Engineer: The target is the nucleoid-associated protein GDI3467/Gdia_2910 from Gluconacetobacter diazotrophicus: MKNLAGLMKQATQMQARMEEMQSKLEGMTIEGSAGAGMVHVTLNGKGDMKAVKIDPKLADPAEMEMLQDLIVAACADARKLLDERASEEMKKVTGGMNLPAGLKFPF

The starting binder is a nanobody, numbered sequentially rather than by an antibody scheme: QLQLVESGGGLVQAGGSMRLSCAASGFTSLKYVGWHRQAPGKQRELVAKIYGDDTDYDDSVKGRFTISRDNTKNTVYLQMNSLKVEDTAVYYCAALPPDKKPIHDYWGQGTQVTVSS

Computed backbone of the complex, before any changes:
């Protein structure tokens, strides 16, 4: 008979599969860029920033606002690519199911 | 409307040459432009860029590839010589309009380059 214990077992199994996905993603690196290659940002699969590479021509006080904007844009690009990779991994883990209400990607 | 369209890709034997073109519609200048590539199973990587009057290249293509622009035709080029199998990728043109906000790159759809041995 499916009851509270059965529902909790299903939730625990889904939690374990989500934790497996998170572990897979932690080993990934994703690189985004902006400014036609002037700034590169590297995130890991958790979304932690691991590296920033900046073209030296932006190392000028007159270029400070552009540099700041390009870092933000490169991070957004890297995040978009990460979200695409994470969505692909989520489909593998859930068999194409949508996340239950109240559960979110770990990152 | 701003648009980038790549052309010139195709199949070429190792050691051969190929020129890619990127037609940039609606751009008032080509001051910030670059070529990127993405090989199967790999992430997109910068190949060559123009920043103002300067050019820069990835080490893997230095001496073999040349980026240039023709402002009268609003076009960016990538001359690729001494092609290797590892140069096989989809090549993308990217450009940043100098004064547009919010800041983001514009990208073309890409052109396939396949180098056979």
């Amino acid at each position: 008979m499916k009851n509270l214990a059965g529902l909790m077992k299903q939730a625990t199994q889904m939690q374990a599969r989500m934790e497996e996905m998170q572990s897979k993603l932690e080993g990934m690196t994703i690189e985004g860029s902006a400014g036609a290659g002037m700034v590169h940002v590297t995130l890991n699969g958790k979304g932690d920033m691991k590296a920033v590479k900046i073209d030296p021509k932006l190392a000028d006080p007159a270029e400070m606002e552009m540099l700041q904007d390009l870092i933000v844009a490169a991070c957004a690009d890297a995040r978009k690519l990460l979200d695409e990779r994470a969505s692909e991994e989520m489909k593998k883990v859930t068999g194409g199911m949508n996340l239950p209400a109240g559960l979110k990607f770990p990152f | 409307q701003l648009q980038l369209v790549e052309s010139g890709g195709g199949l070429v034997q190792a050691g051969g040459s190929m020129r890619l073109s990127c037609a940039a519609s609606g751009f008032t200048s080509l001051k910030y432009v670059g070529w990127h590539r993405q090989a199967p199973g790999k992430q997109r990587e910068l190949v060559a860029k123009i920043y103002g009057d300067d050019t820069d290249y990835d080490d893997s293509v230095k001496g073999r590839f040349t980026i240039s622009r023709d402002n009268t035709k609003n076009t960016v080029y990538l001359q690729m010589n001494s092609l290797k199998v590892e140069d096989t990728a989809v090549y993308y043109c990217a450009a940043l309009p100098p004064d547009k906000k919010p800041i983001h790159d514009y990208w073309g759809q890409g052109t396939q380059v396949t180098v056979s041995s």

How does it sit?

Analyst: Every structure and outcome here is a computed view of the interface, not a laboratory measurement. In CDR3, Asp105 and Leu96 meet the target's loop around Gly35, while Lys101 and Ile103 reach its helix at Asp69. In CDR2, Tyr51 lies against target Met38, Lys57 and Leu58, and Lys49 pairs with target Asp55. CDR1's Tyr32 touches target Met66, and framework His36 rests on target Ala36.

Engineer: Take G52K, L96F and K101R. Binder Gly52 has no stable contact, Leu96 touches target Gly35, and Lys101 pairs with target Glu65 and Asp69. Is this variant predicted to bind more strongly?

Analyst: Yes, it appears to, and it becomes the incumbent, the design to build on. Lys52 forms a salt bridge with target Glu63, Phe96 spans target Gly35 and Met66, and Arg101 both leans on and pairs with target Asp69, giving up Glu65. Charge pairing and broader hydrophobic cover plausibly help, though no single mutation can take the credit.

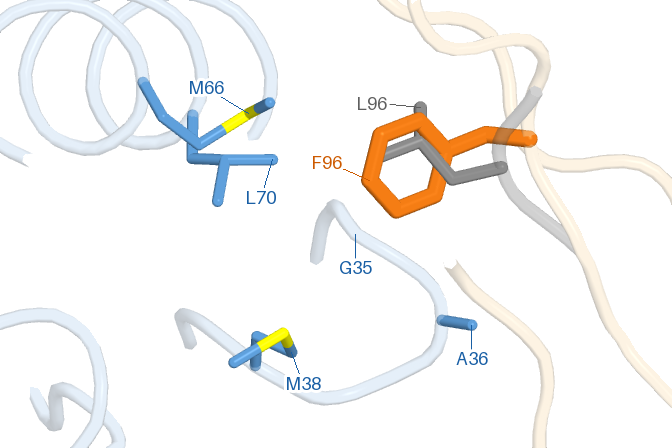
L96F by target Gly35, Ala36, Met38, Met66 and Leu70, with the old side chain gray, the new orange and the target blue. Each close-up shows one of several predicted models, with close polar atoms joined by dashes; a bond that most other predictions lack is treated as absent in the text.

Engineer: Binder Lys49 forms a salt bridge with target Asp55, as Asp54 does with target Lys57. How do K49Q and D54W change affinity?

Analyst: They probably lower it sharply, and the incumbent stays. No reliable pose emerges, but removing two complementary charges is a likely cause.

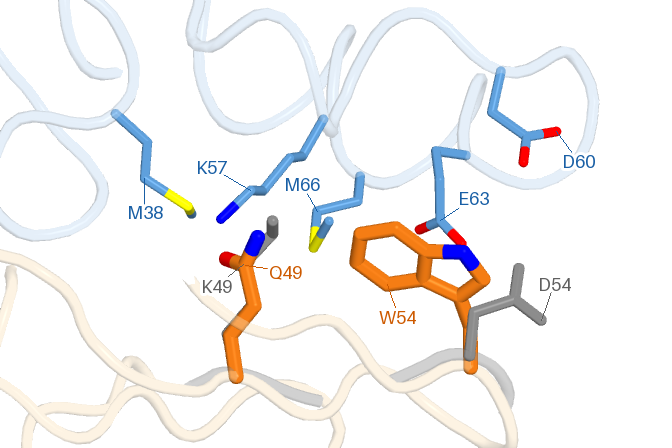
D54W and K49Q near target Met38, Lys57 and Glu63, with the old binder laid onto the new pose.

Engineer: Binder Phe96 covers target Gly35 and Met66, and Asp105 hydrogen-bonds to the backbone of target Gly35 and Ala36. Do F96V and D105W bring stronger binding than the incumbent's?

Analyst: No, predicted binding weakens greatly, and the binder's placement becomes uncertain. Tryptophan cannot accept hydrogen bonds as aspartate does, and valine offers less surface, so either could be responsible.

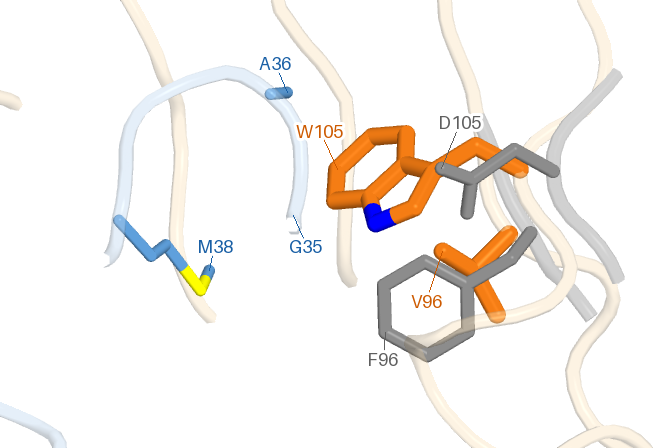
D105W and F96V near target Gly35, Ala36 and Met38, with the old binder superposed on the new pose.

Engineer: Binder Pro98 has no consistent partner on the target. Is binding gained or reduced with P98R?

Analyst: Reduced, in the prediction. Arg98 pairs with target Glu63 and touches Met66, but binder Asp54 loses its salt bridge to target Lys57. Proline's rigidity may shape CDR3 in a way that outweighs the added contacts.

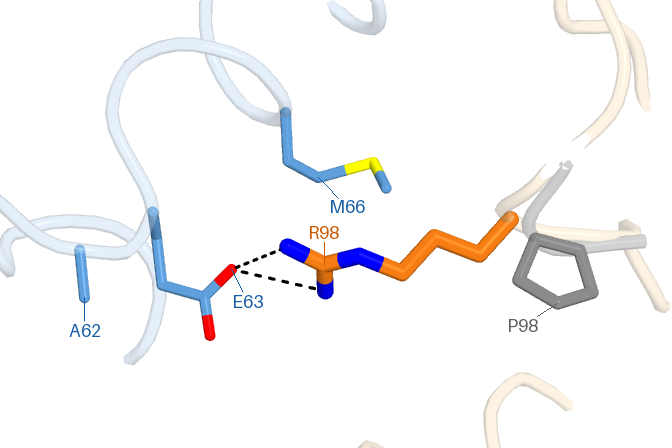
P98R beside target Ala62, Glu63 and Met66.

Engineer: Consider Y51R, F96L and I103W. Binder Tyr51 touches target Met38 and Leu58 and hydrogen-bonds to Glu63, Phe96 covers target Gly35 and Met66, and Ile103 meets target Asp69 and Leu70. Is this design predicted to bind more strongly?

Analyst: No, it appears comparable, so the incumbent holds. Arg51 keeps target Met38, bonds to the backbone of Lys57 and pairs with Glu63. Leu96 reaches target Leu70, while Trp103 lies on target Glu65, Met66 and Asp69. Gains and losses may cancel.

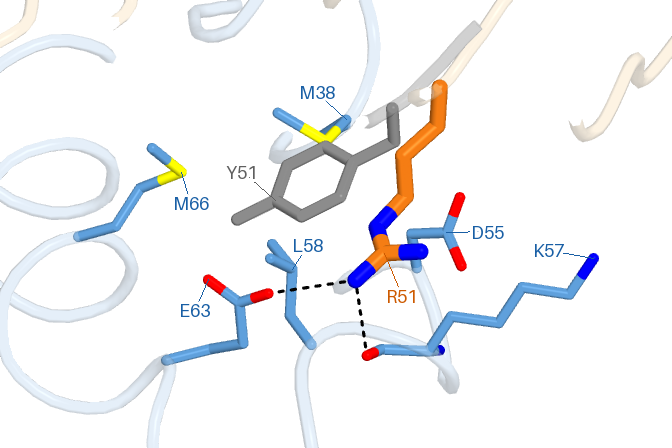
Y51R among target Met38, Lys57, Leu58 and Glu63.

Engineer: Binder Lys52 pairs with target Glu63, Ala95 grazes target Ala36, and Asp105 holds the target loop's backbone. How do K52N, A95F and D105T change affinity?

Analyst: They probably lower it a great deal, leaving no dependable pose. Two interacting charges disappear and a bulky ring arrives near the loop, and any of these could hurt.

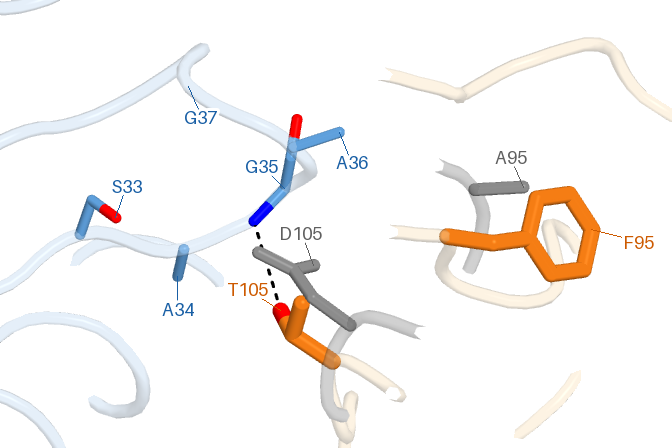
D105T and A95F along target Ser33 to Gly37.

Engineer: Neither Lys31 nor His104 of the binder keeps contact with the target. Do K31R and H104K bring stronger binding?

Analyst: Yes, stronger binding is predicted, and both mutations pass into the incumbent. Neither new side chain settles on the target, so the contacts don't explain the gain.

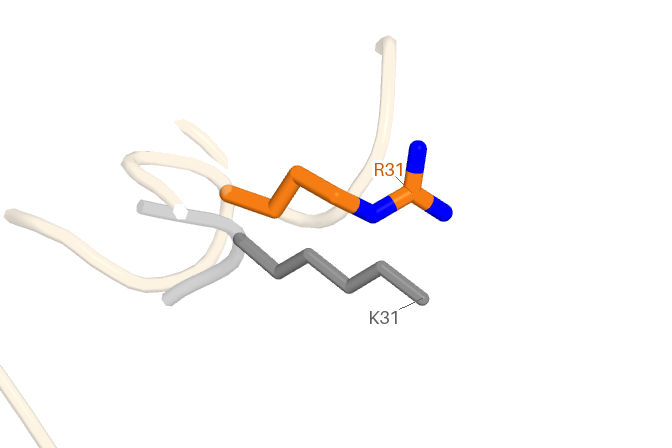
K31R, with no target residue close enough to draw.

Engineer: Binder Lys49 pairs with target Asp55, Tyr51 sits among target Met38, Lys57, Leu58 and Glu63, and Arg101 pairs with target Asp69. Is binding gained or reduced with K49H, Y51K and R101H?

Analyst: Heavily reduced, as modelled, with no trustworthy placement. Histidine is mostly neutral, so both salt bridges are probably lost, along with the tyrosine ring's packing.

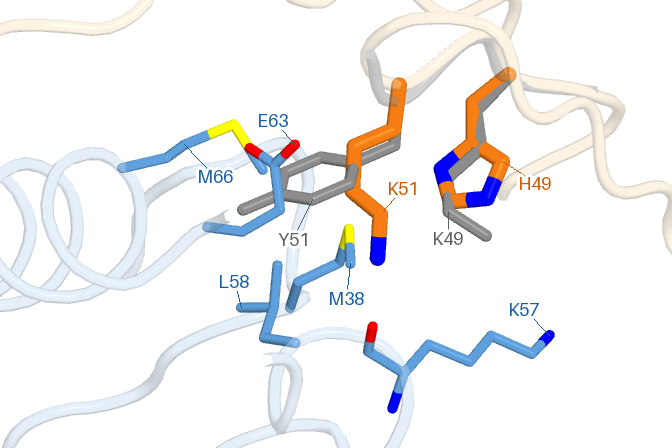
Y51K and K49H near target Met38, Lys57, Leu58 and Glu63, with the old binder overlaid on the new pose.

Engineer: Binder Pro98 brushes target Met66, Arg101 pairs with target Asp69, and Ile103 rests on target Asp69 and Leu70. Is the variant with P98W, R101H and I103K predicted to bind more strongly?

Analyst: No, it appears to bind far more weakly, and the pose moves. Trp98 lies on target Glu65 and Met66, His101 disengages, and Lys103 takes over the bridge to target Asp69 but leaves Leu70. Relocating the charge seemingly cannot make up for disturbing CDR3's packing.

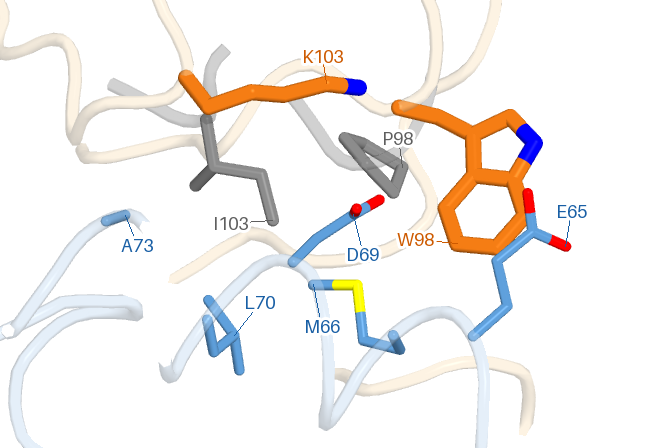
I103K and P98W by target Glu65, Met66, Asp69 and Leu70.

Engineer: Binder Lys52 and Arg101 pair with target Glu63 and Asp69, respectively. How do K52Y and R101D change affinity?

Analyst: They probably lower it. Tyr52 only skims target Glu63, Asp101 finds no partner, and binder Tyr51 loses its hydrogen bond to that glutamate. This acidic surface likely prefers positive side chains and may repel aspartate.

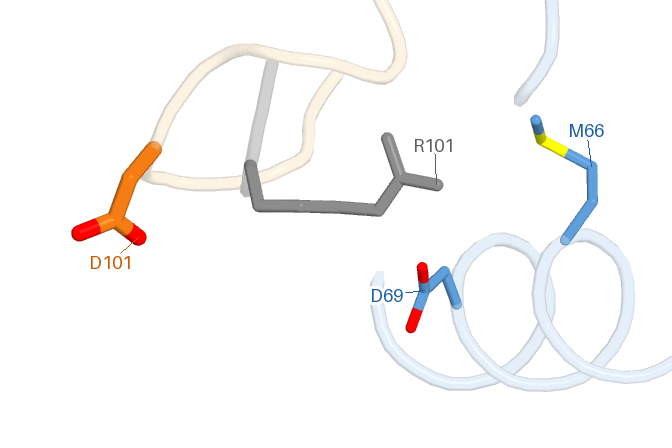
R101D near target Met66 and Asp69.

Engineer: K52R alone changes the lysine that pairs with target Glu63. Does it bring stronger binding than the incumbent's?

Analyst: No; predicted binding matches it, and lysine stays. Arg52 makes the same salt bridge, suggesting that the charge matters more than the group carrying it.

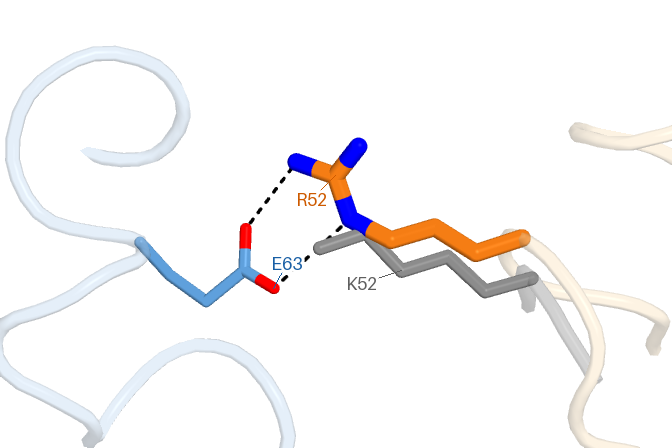
K52R beside target Glu63.

Engineer: Binder Val33, in CDR1, has no lasting target contact. Is binding gained or reduced with V33M?

Analyst: Gained, by prediction, making this the incumbent. Met33 also stays off the target, so contacts give no explanation. An effect on the nanobody's own packing is possible, but conjectural.

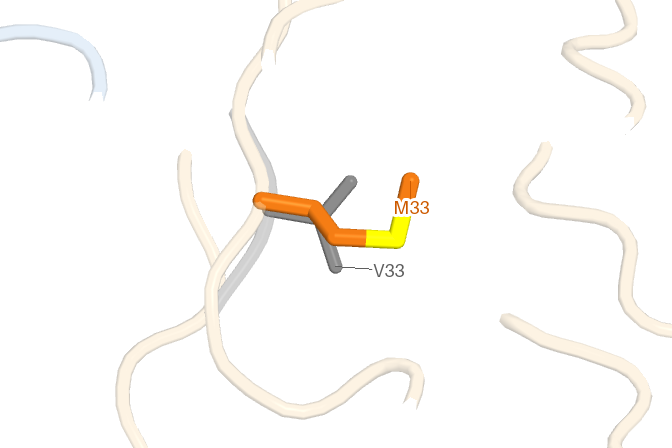
V33M, with no target residue within drawing range.

Engineer: Binder Met33 is off the target, and Pro98 just reaches target Met66. Is the design with M33I and P98L predicted to bind more strongly?

Analyst: No, it appears to bind more weakly. Ile33 makes no stable contact, Leu98 still only grazes target Met66, and binder His36 loses its hydrogen bond to target Ala36. Losing either methionine or proline might reposition the binder's loops.

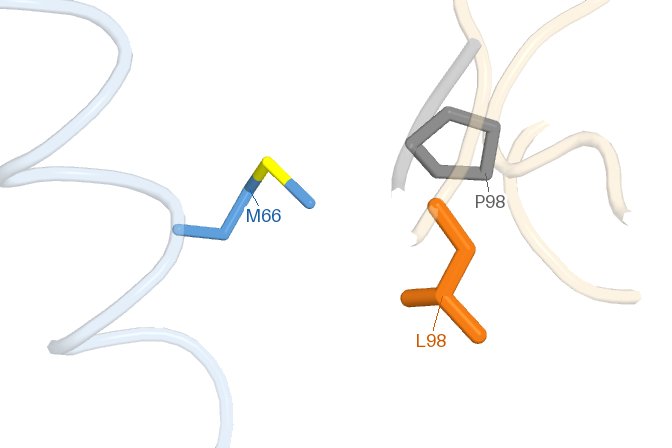
P98L beside target Met66.

Engineer: Binder Tyr51 nestles among target Met38, Lys57, Leu58 and Glu63, Pro98 skims target Met66, and Ile103 meets target Asp69 and Leu70. How do Y51G, P98Y and I103V change affinity?

Analyst: They probably lower it severely, and no convincing pose is found. Glycine removes a well-connected ring, a plausible cost, but the CDR3 mutations may contribute too.

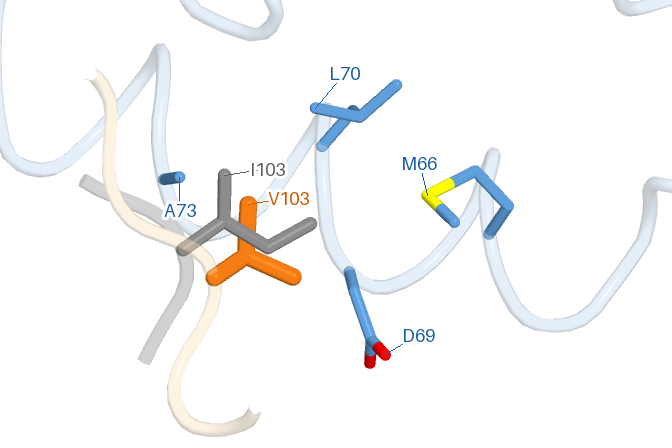
I103V near target Met66, Asp69, Leu70 and Ala73.

Engineer: Binder Lys52 pairs with target Glu63, Pro97 has no regular contact, and Ile103 touches target Asp69 and Leu70. Do K52G, P97V and I103V bring stronger binding?

Analyst: No, computed binding weakens. Gly52 cannot form the salt bridge, Val97 stays uninvolved, and the shorter Val103 keeps target Leu70 but loses Asp69. Lost charge pairing and thinner packing could both matter.

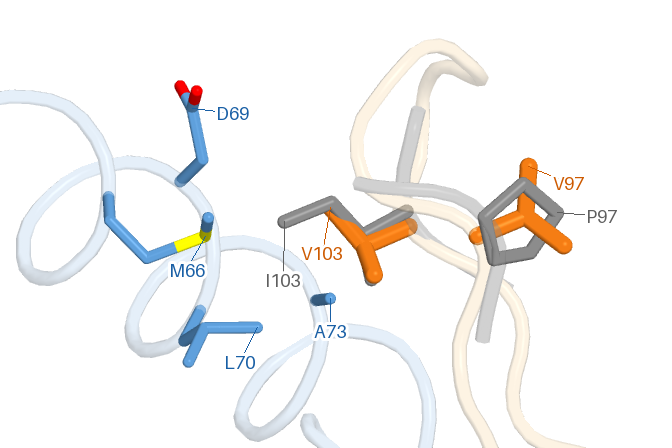
I103V and P97V, shown with target Met66, Asp69, Leu70 and Ala73.

Engineer: Which design comes out best overall?

Analyst: The one carrying K31R, V33M, G52K, L96F, K101R and H104K: QLQLVESGGGLVQAGGSMRLSCAASGFTSLRYMGWHRQAPGKQRELVAKIYKDDTDYDDSVKGRFTISRDNTKNTVYLQMNSLKVEDTAVYYCAAFPPDKRPIKDYWGQGTQVTVSS

It is predicted to bind far better than the start, with moderate confidence in the modelled interface.

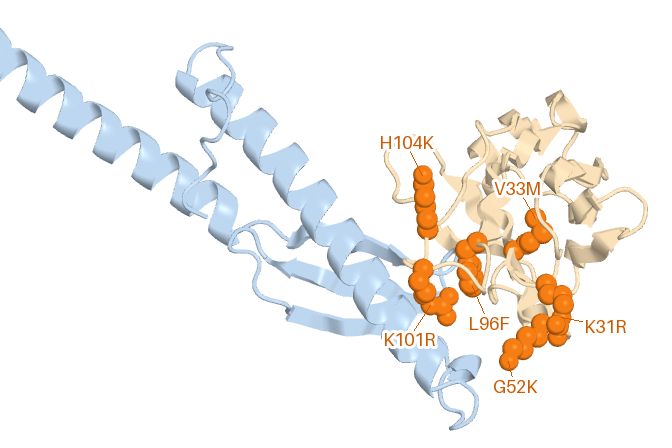
The whole final complex, target pale blue and binder pale orange, with side chains that differ from the start as orange spheres.

Engineer: What does this target want from a binder?

Analyst: The predictions favor positive side chains facing its acids: binder Lys49 at target Asp55, lysine or arginine at binder position 52 for target Glu63, and Arg101 at target Asp69. At the target's Gly35 and Ala36, where small residues leave the backbone accessible, they favor hydrogen bonds from binder Asp105 and His36.

Packing comes from binder Tyr51 around target Met38 and Leu58, Asp54 at target Lys57, and hydrophobic residues at binder positions 96 and 103 near target Met66 and Leu70. There is some latitude, since Arg51, Leu96 and Trp103 are tolerated together. Binder Met33 and the pairing of Arg31 with Lys104 in one design are also favored, without steady target contact.

The predictions argue against replacing binder Pro98, stripping the paired charges, or trading away Asp105, although the evidence for the last two comes only from combined mutations.